Designing a minibinder against the protease Prp

The target is the ribosomal processing cysteine protease Prp from a Clostridiaceae bacterium.

Target sequence: MIEVRVSKWGGVCSLVVEGHAGAAPKGRDIVCAAASALVYALDGTLRAFGAVVEGGLSPGRAVIRCGDNDRVRTAFLVAAVGFAQLQASYPQFVRASFEGLSC

Starting binder sequence: MFLSGDKIDDLIDIAESALNAFKEDPEKVSPPVMKLIGYFLIFEAREIFKKSDDDKTRRLRELIREMSSELKKSNNPEFRRIGEMFEEILNQ

Computed backbone of the complex, before any changes:
Amino acid sequence: MIEVRVSKWGGVCSLVVEGHAGAAPKGRDIVCAAASALVYALDGTLRAFGAVVEGGLSPGRAVIRCGDNDRVRTAFLVAAVGFAQLQASYPQFVRASFEGLSC
Amino acid sequence: MFLSGDKIDDLIDIAESALNAFKEDPEKVSPPVMKLIGYFLIFEAREIFKKSDDDKTRRLRELIREMSSELKKSNNPEFRRIGEMFEEILNQ
């Protein structure tokens, strides 16, 4: 199971992703591949903005935190949409929650 | 998740996992999820291909080429369109 939290609170946007999907053996697990892609896409986008990005990326865990502004919020919303699609496609392997973000 | 801290290795793992999942059983692959992975690889591959032509970069390019080929063979038009998208990366 991959657990995802995307939130905005106190002027900070946050992404926390934990776990492994276990949808297939390593090398064929498209759910883990998609989750990793979304984490990298958000991290890369925020750094391209020149934003201060806090947290860390490691096997089985990602934390990305960034001060909120229009561009940062948009990037986190795009990530949230991506994880919502991943959950919709693979609900037995992904659980996502979203707080403080507009639909 | 494939978050080893070496971005090119993780990109290769992402591409391999998507390709192998599709070859193993395309009916278990969500077209929206494959498209999501495709957009991500397009974005990252452009920058990497500009900067390097080492063995890992060549491997990533080969994986993207094979993904395009396999997707374009599908009888599902959504997968065929995604395969065309990958092909456009390889041409630029």

All structures and shifts in binding described here are computed predictions, unconfirmed by measurement.

The first design makes the changes S17Q and I37F. The binder's Ser17, in helix 1, rests against the target's Arg28, while Ile37, in helix 2, touches target Ile30, Ala33 and Ala34. Predicted affinity falls sharply, so the starting sequence remains the working design. Gln17 hydrogen bonds to the backbone of target Asp29, and Phe37 trades Ile30 for target Ala37. The ring may be too bulky for this close approach to a target helix, though either change could be responsible.

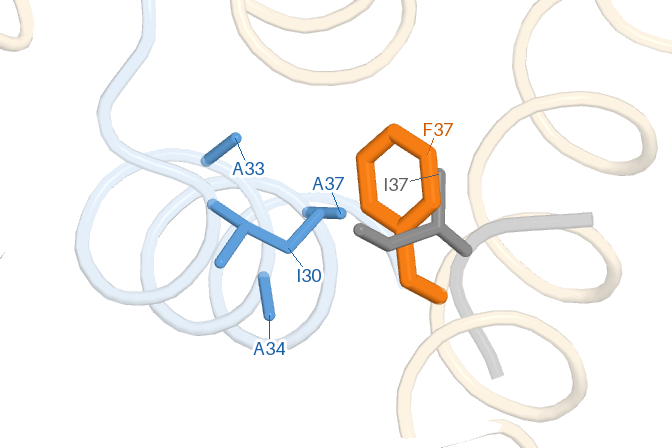
I37F beside target Ile30, Ala33, Ala34 and Ala37, with the old side chain gray, the new one orange and target residues blue. Each close-up shows one of several predicted models, with close polar atoms joined by dashes; some don't hold up in repeat predictions, and the text doesn't count them.

Next, S17R replaces the same serine beside target Arg28, and V33L alters a helix 2 valine that touches target Leu86 and Tyr90. Predicted affinity falls. Arg17 forms a salt bridge with target Asp29, and Leu33 adds target Ile30 and Ala34. However, the binder shifts and its Met1 loses several contacts, suggesting that fitting the longer side chains has a cost elsewhere.

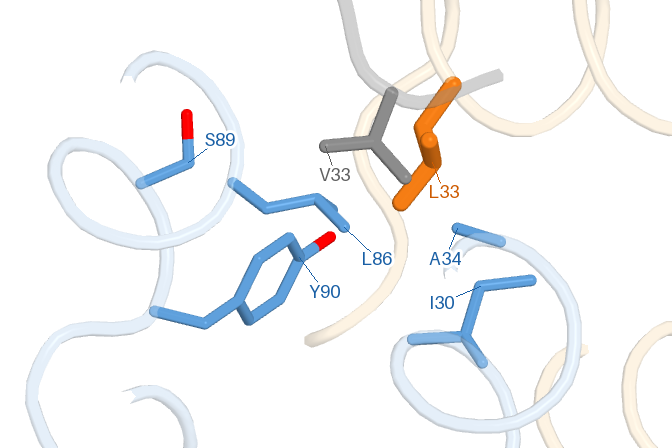
V33L among target Ile30, Ala34, Leu86 and Tyr90.

V33I offers another replacement for the valine against target Leu86 and Tyr90. It comes with N20Q in helix 1, where Asn20 touches target Arg28 and hydrogen bonds to the backbone of target Gly27. Predicted affinity holds about steady, and neither change is kept. Ile33 adds target Gln85 and Ser89, while Gln20 loses the hydrogen bond, so gains and losses may cancel.

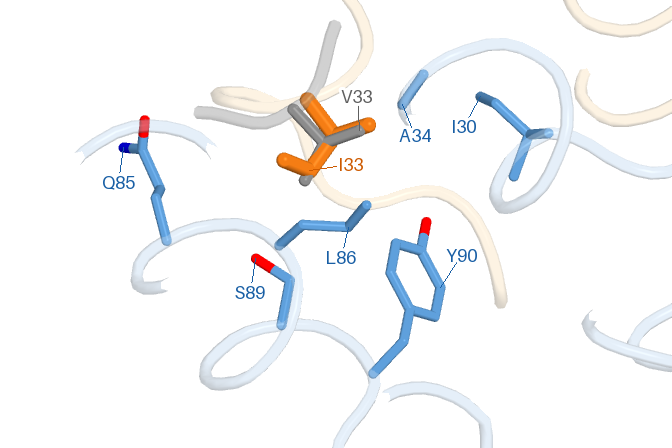
V33I with target Gln85, Leu86, Ser89 and Tyr90.

N20H and A21H put neighboring histidines in helix 1, replacing the asparagine bonded to target Gly27 and an alanine against target Ile30. The result is a fall in predicted affinity. His21 hydrogen bonds to the target backbone at Arg28 and Ile30, but His20 gives up the Gly27 bond. The new bonds may not repay that loss and the cost of burying a polar ring.

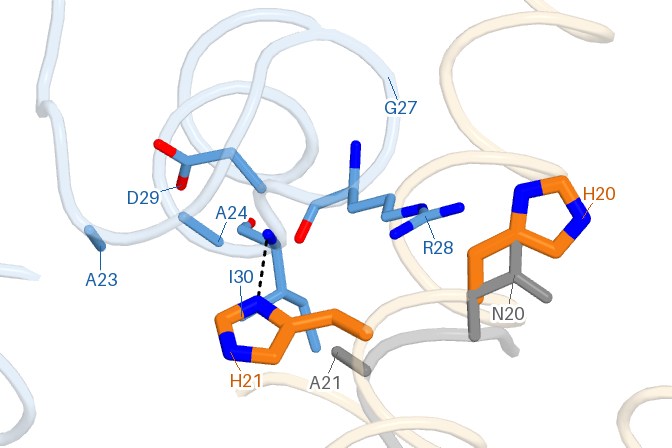
N20H and A21H near target Gly27, Arg28 and Ile30.

Toward the binder's N-terminus, L3F is paired with K7Q. Leu3 lies in a loop against target Ser36, Val39, Tyr40 and Ser58, whereas Lys7 in helix 1 only grazes Tyr40. There is little change in predicted affinity, and the working design stays as it is. Phe3 reaches further, to target Leu57 and Ala62, and Gln7 settles against Tyr40. The contacts do not explain why this brings no gain.

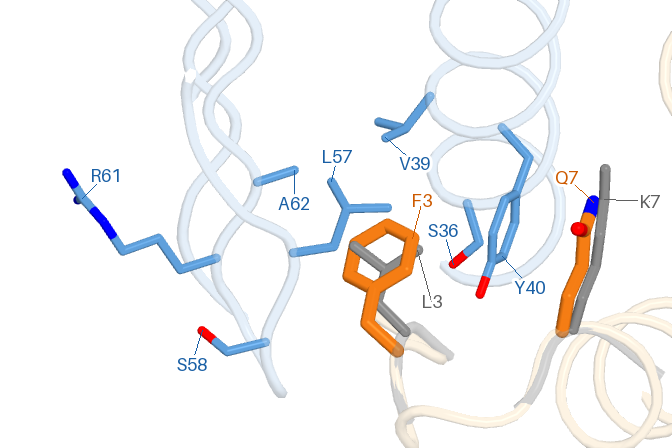
L3F and K7Q with target Val39, Tyr40, Leu57 and Ala62.

S17W and A21M enlarge two small helix 1 residues, which touch target Arg28 and Ile30 respectively. Predicted affinity falls a long way. Trp17 spreads across target Gly27, Arg28, Cys32 and Ala33, and Met21 adds Arg28. Meanwhile the binder's Phe2 loses its contact with Ala33 and its backbone hydrogen bond to target Ser36. The added bulk may be crowding the binder's own N-terminal loop.

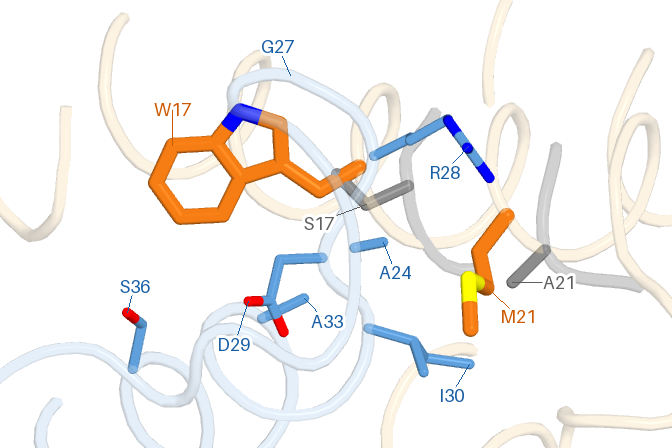
S17W and A21M beside target Gly27, Arg28, Ile30 and Ala33.

Another design combines I14Y with S17Q. Ile14 in helix 1 sits on target Ala33, Ser36 and Ala37, a turn away from the serine that meets target Arg28. Here predicted affinity falls. Tyr14 extends to target Tyr40 and Gln17 again bonds to the backbone of target Asp29, but binder residues 1 to 3 each lose contact with part of the target. As before, a larger residue at position 17 coincides with a disturbed N-terminus, a possible source of the loss.

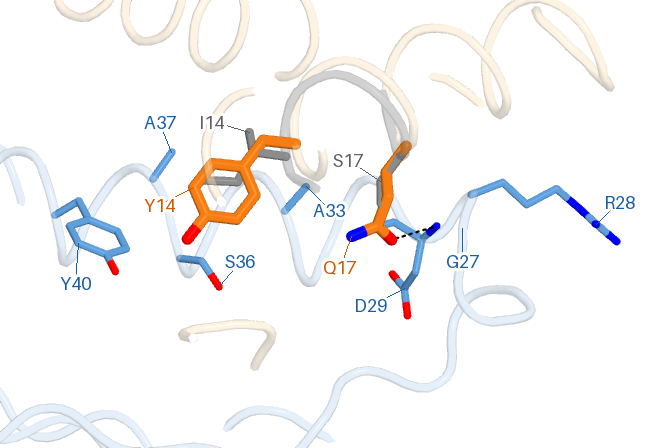
I14Y and S17Q with target Arg28, Asp29, Ala33 and Tyr40.

L3F returns, this time with K28F. Leu3 touches target Ser36, Val39, Tyr40 and Ser58, while Lys28, in the loop between the binder's first two helices, makes only a backbone hydrogen bond to target Tyr90. Predicted affinity rises, and this becomes the working design.

Phe3 again adds target Leu57 and Ala62. Phe28 keeps the backbone bond and lays its ring against target Ala23, Ile30, Tyr90 and Phe93, a largely nonpolar patch that suits an aromatic side chain. Since L3F brings no gain alongside K7Q, this patch is a plausible explanation, but neither change is tested alone.

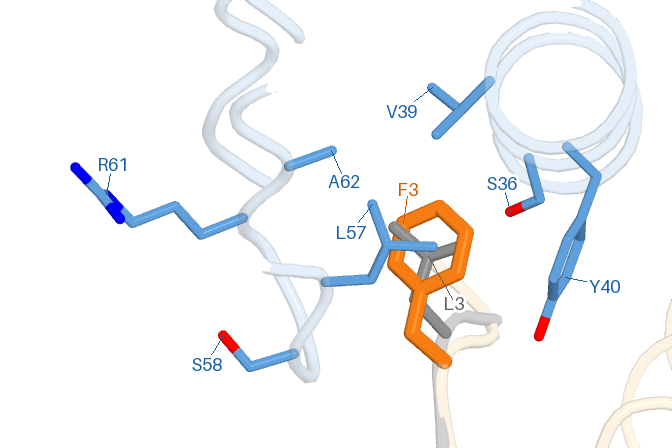
L3F among target Ser36, Val39, Tyr40, Leu57, Ser58 and Ala62.

F2L and F3D then remove both rings from the N-terminal loop. Phe2 touches target Cys32, Ala33 and Ser36, and Phe3 covers the patch around target Val39, Tyr40 and Leu57. Predicted affinity falls. Leu2 moves toward Tyr40 and Leu57, while Asp3 is left with just a glancing contact at target Pro59. A charged carboxylate is costly to bury, which probably keeps it off that greasy surface.

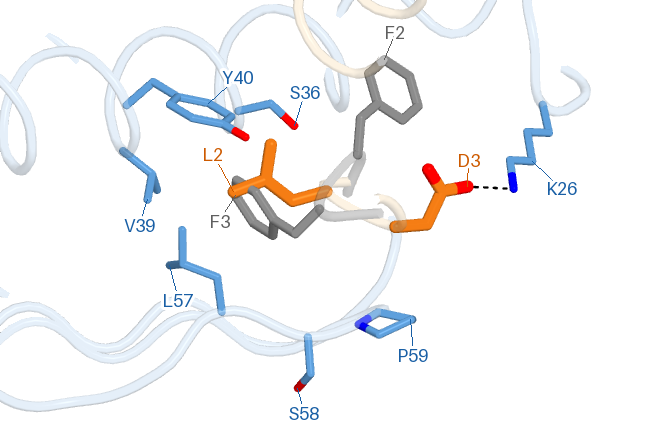
F2L and F3D near target Ser36, Tyr40, Leu57 and Pro59.

M1H changes the binder's first residue, which nestles against target Val17, Ala35, Gly60 and Arg61, and A21G trims the alanine touching target Arg28 and Ile30. With this pair, predicted affinity falls. His1 bonds to the backbone of target Gly19 and meets target Cys32, but loses methionine's contacts. Gly21 hardly reaches the target. Lost nonpolar contact is a likely cause, and glycine may also weaken helix 1.

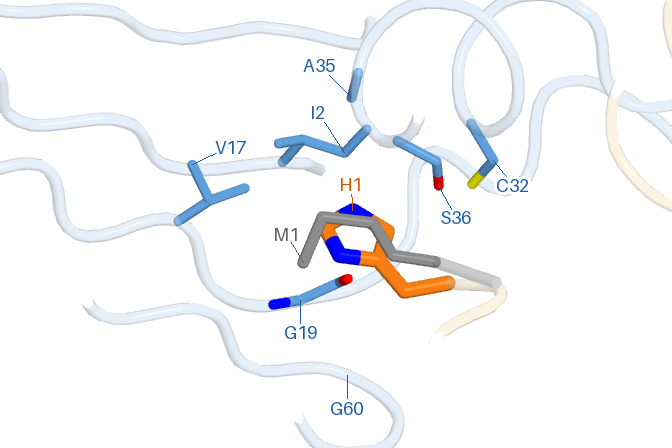
M1H with target Val17, Gly19, Cys32, Ala35 and Gly60.

F2N and L36Q make two nonpolar positions polar. Phe2 lies against target Cys32, Ala33 and Ser36, and Leu36 in helix 2 touches target Leu38. Predicted affinity rises, so both changes join L3F and K28F in the working design.

Gln36 keeps the Leu38 contact and adds a hydrogen bond to target Gln85, while Asn2 merely brushes target Lys26 and Ser36. The new bond may help, or removing the ring may let the N-terminus settle. Their shares cannot be separated, but a ring at position 2 appears dispensable.

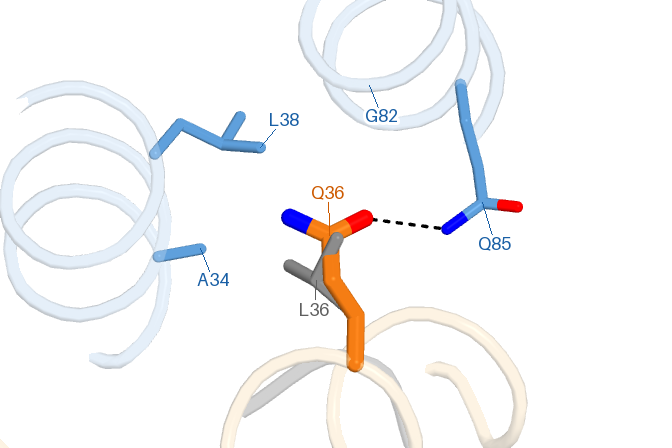
L36Q beside target Leu38 and Gln85.

I14W and I37Y place aromatic rings on both helices. Ile14 touches target Ala33, Ser36 and Ala37, and Ile37 touches target Ile30, Ala33 and Ala34. A steep fall in predicted affinity follows. Trp14 adds target Tyr40, while Tyr37 leaves Ile30 and Ala33, reaches target Leu38 and Leu86, and bonds to the backbone of target Gly82. This alanine-rich face probably lets the helices approach closely, leaving little room for large rings.

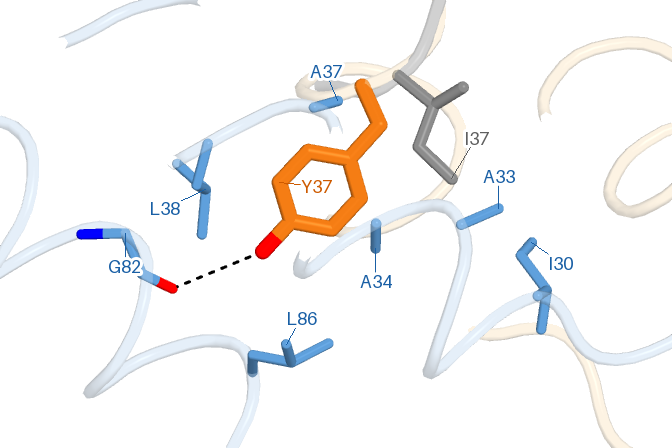
I37Y among target Ile30, Ala34, Leu38, Gly82 and Leu86.

In helix 1, D10L replaces an aspartate that hydrogen bonds to target Tyr40, and A18Y replaces an alanine against target Ile30. Predicted affinity falls heavily. Leu10 still touches Tyr40 but cannot make the bond. Tyr18 bonds to the Ile30 backbone, yet the binder's Lys7, Ile14 and Ala21 all lose contacts. Both the missing bond and crowding at position 18 could contribute.

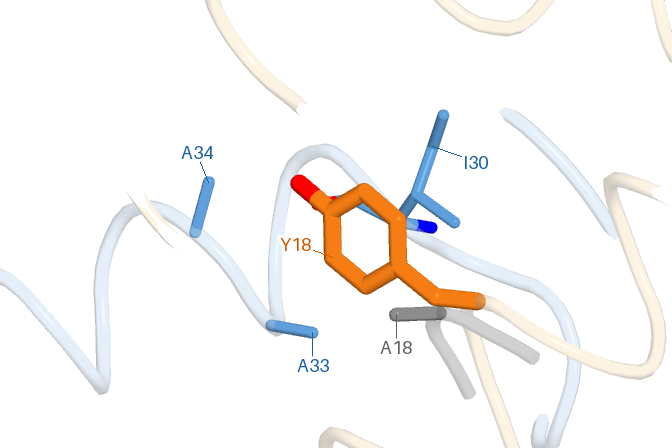
A18Y next to target Ile30, Ala33 and Ala34.

E27S alters a binder loop residue with no lasting target contact, while I37V shortens the isoleucine on target Ile30, Ala33 and Ala34. Predicted affinity is essentially unchanged, and the pair is not carried forward. Ser27 also stays clear of the target, and Val37 retains only Ala34. A new salt bridge between binder Glu24 and target Arg28 may offset the lost contact.

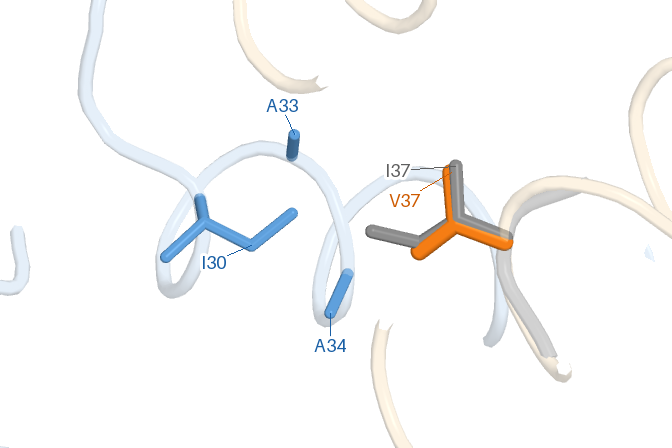
I37V with target Ile30, Ala33 and Ala34.

M1F comes next, with N20L. In the working design, Met1 touches target Val17, Glu18, Ala35 and Arg61, and its backbone bonds to target Gly19, His20 and Gly60. Binder Asn20 bonds to target Gly27. Predicted affinity falls. Phe1 touches a wider area but loses Ala35 and the Gly19 bond, and Leu20 cannot bond to Gly27. Broader contact seems a poor substitute for these hydrogen bonds.

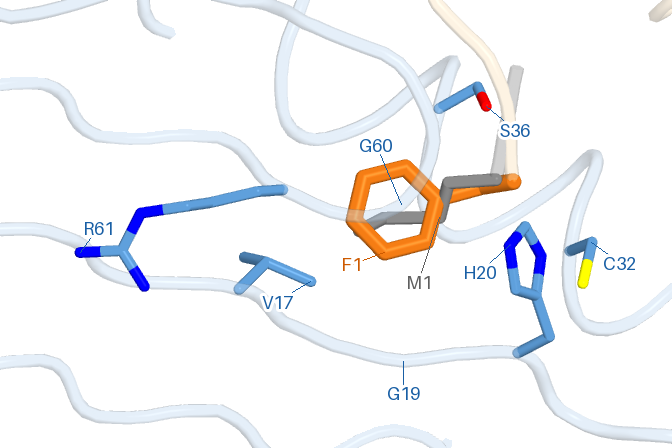
M1F among target Val17, Gly19, His20, Gly60 and Arg61.

I8L, at a helix 1 position without regular target contact, is combined with I37V, again trimming the side chain on target Ile30, Ala33 and Ala34. Predicted affinity stays about level, leaving the working design in place. Leu8 remains off the interface and Val37 keeps only Ala34. No new salt bridge appears this time, which suggests that valine is simply tolerated here.

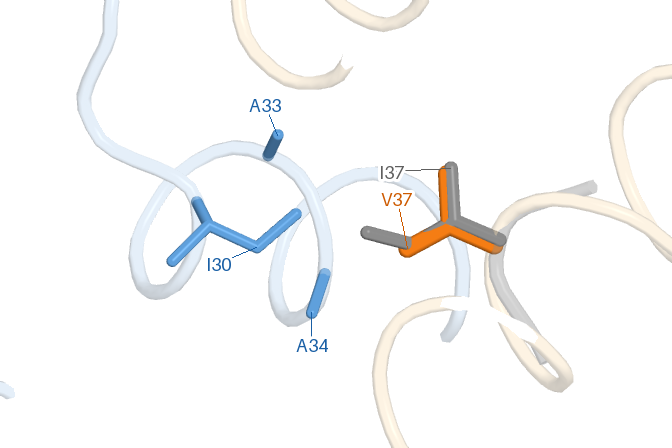
I37V facing target Ile30, Ala33 and Ala34.

K7R and D10E preserve charge at two helix 1 positions that both touch target Tyr40, with Asp10 also hydrogen bonding to it. Predicted affinity falls. Glu10 keeps the bond and Arg7 gains a salt bridge to target Asp43, but binder Gln36 loses its hold on target Leu38 and Gln85. The larger side chains may nudge the binder enough to loosen helix 2.

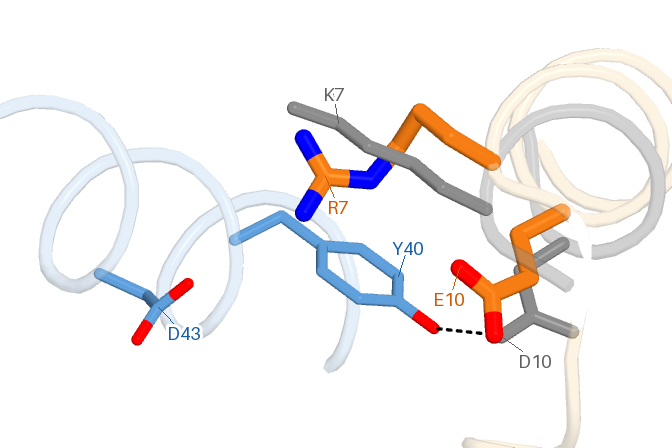
K7R and D10E beside target Tyr40 and Asp43.

Q36F and I37Y change adjacent helix 2 residues. Gln36 touches target Leu38 and bonds to target Gln85, while Ile37 meets target Ile30, Ala33 and Ala34. Predicted affinity falls by a wide margin. Phe36 keeps Leu38 without the hydrogen bond, and Tyr37 only skims target Ala33 and Ala37. Every design with a ring at binder position 37 fares much worse, which points to limited space, although each also carries a second change.

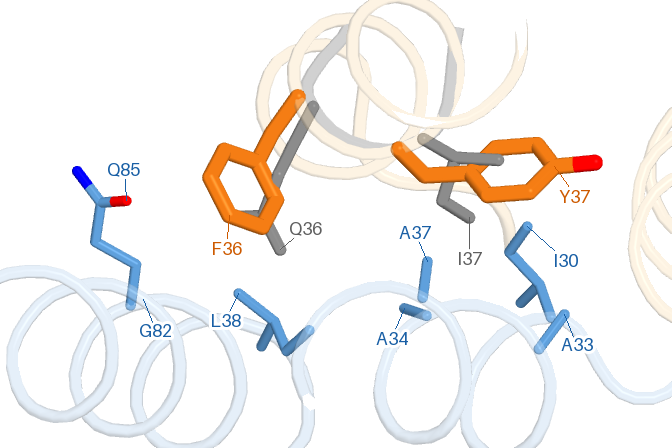
Q36F and I37Y near target Ala33, Ala37, Leu38 and Gln85.

The best design overall carries F2N, L3F, K28F and L36Q. Its predicted affinity is far above that of the start, and its interface is modelled with confidence.

Final binder sequence: MNFSGDKIDDLIDIAESALNAFKEDPEFVSPPVMKQIGYFLIFEAREIFKKSDDDKTRRLRELIREMSSELKKSNNPEFRRIGEMFEEILNQ

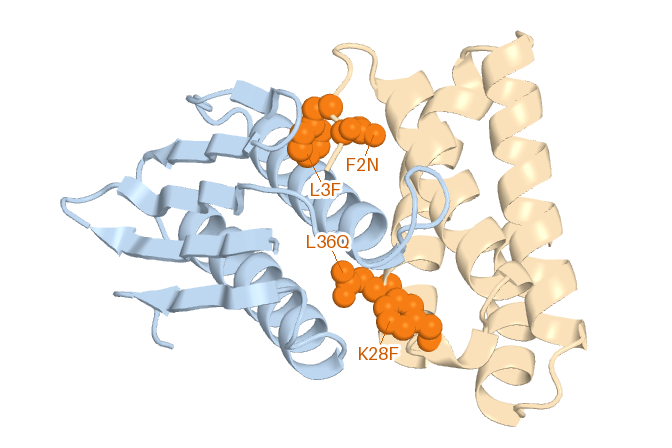
The final complex, with the target pale blue, the binder pale orange and side chains that differ from the start as orange spheres.

The predictions favor a binder with nonpolar anchors in its loops. Met1 lies against target Val17 and Ala35 while its backbone bonds to target Gly19, His20 and Gly60. Phe3 covers the patch around target Val39 and Leu57, and Phe28 the one around target Ile30, Tyr90 and Phe93. Along the binder's helices, they favor small residues at 17, 18 and 21 and branched aliphatic ones at 14, 33 and 37, with Phe40, never varied, resting on target Ala37, Tyr40 and Ala41.

Around that core, the favored polar side chains each have a partner on the target: binder Asp10 with Tyr40, Asn20 with the Gly27 backbone, Ser30 with Ser89, and Gln36 with Gln85. Because the changes come in pairs, advice on single positions is an inference. Within that limit, the predictions argue against rings at binder positions 14, 18 and 37, long side chains at 17, a negative charge at 3, and new contacts that come at the expense of the existing anchors.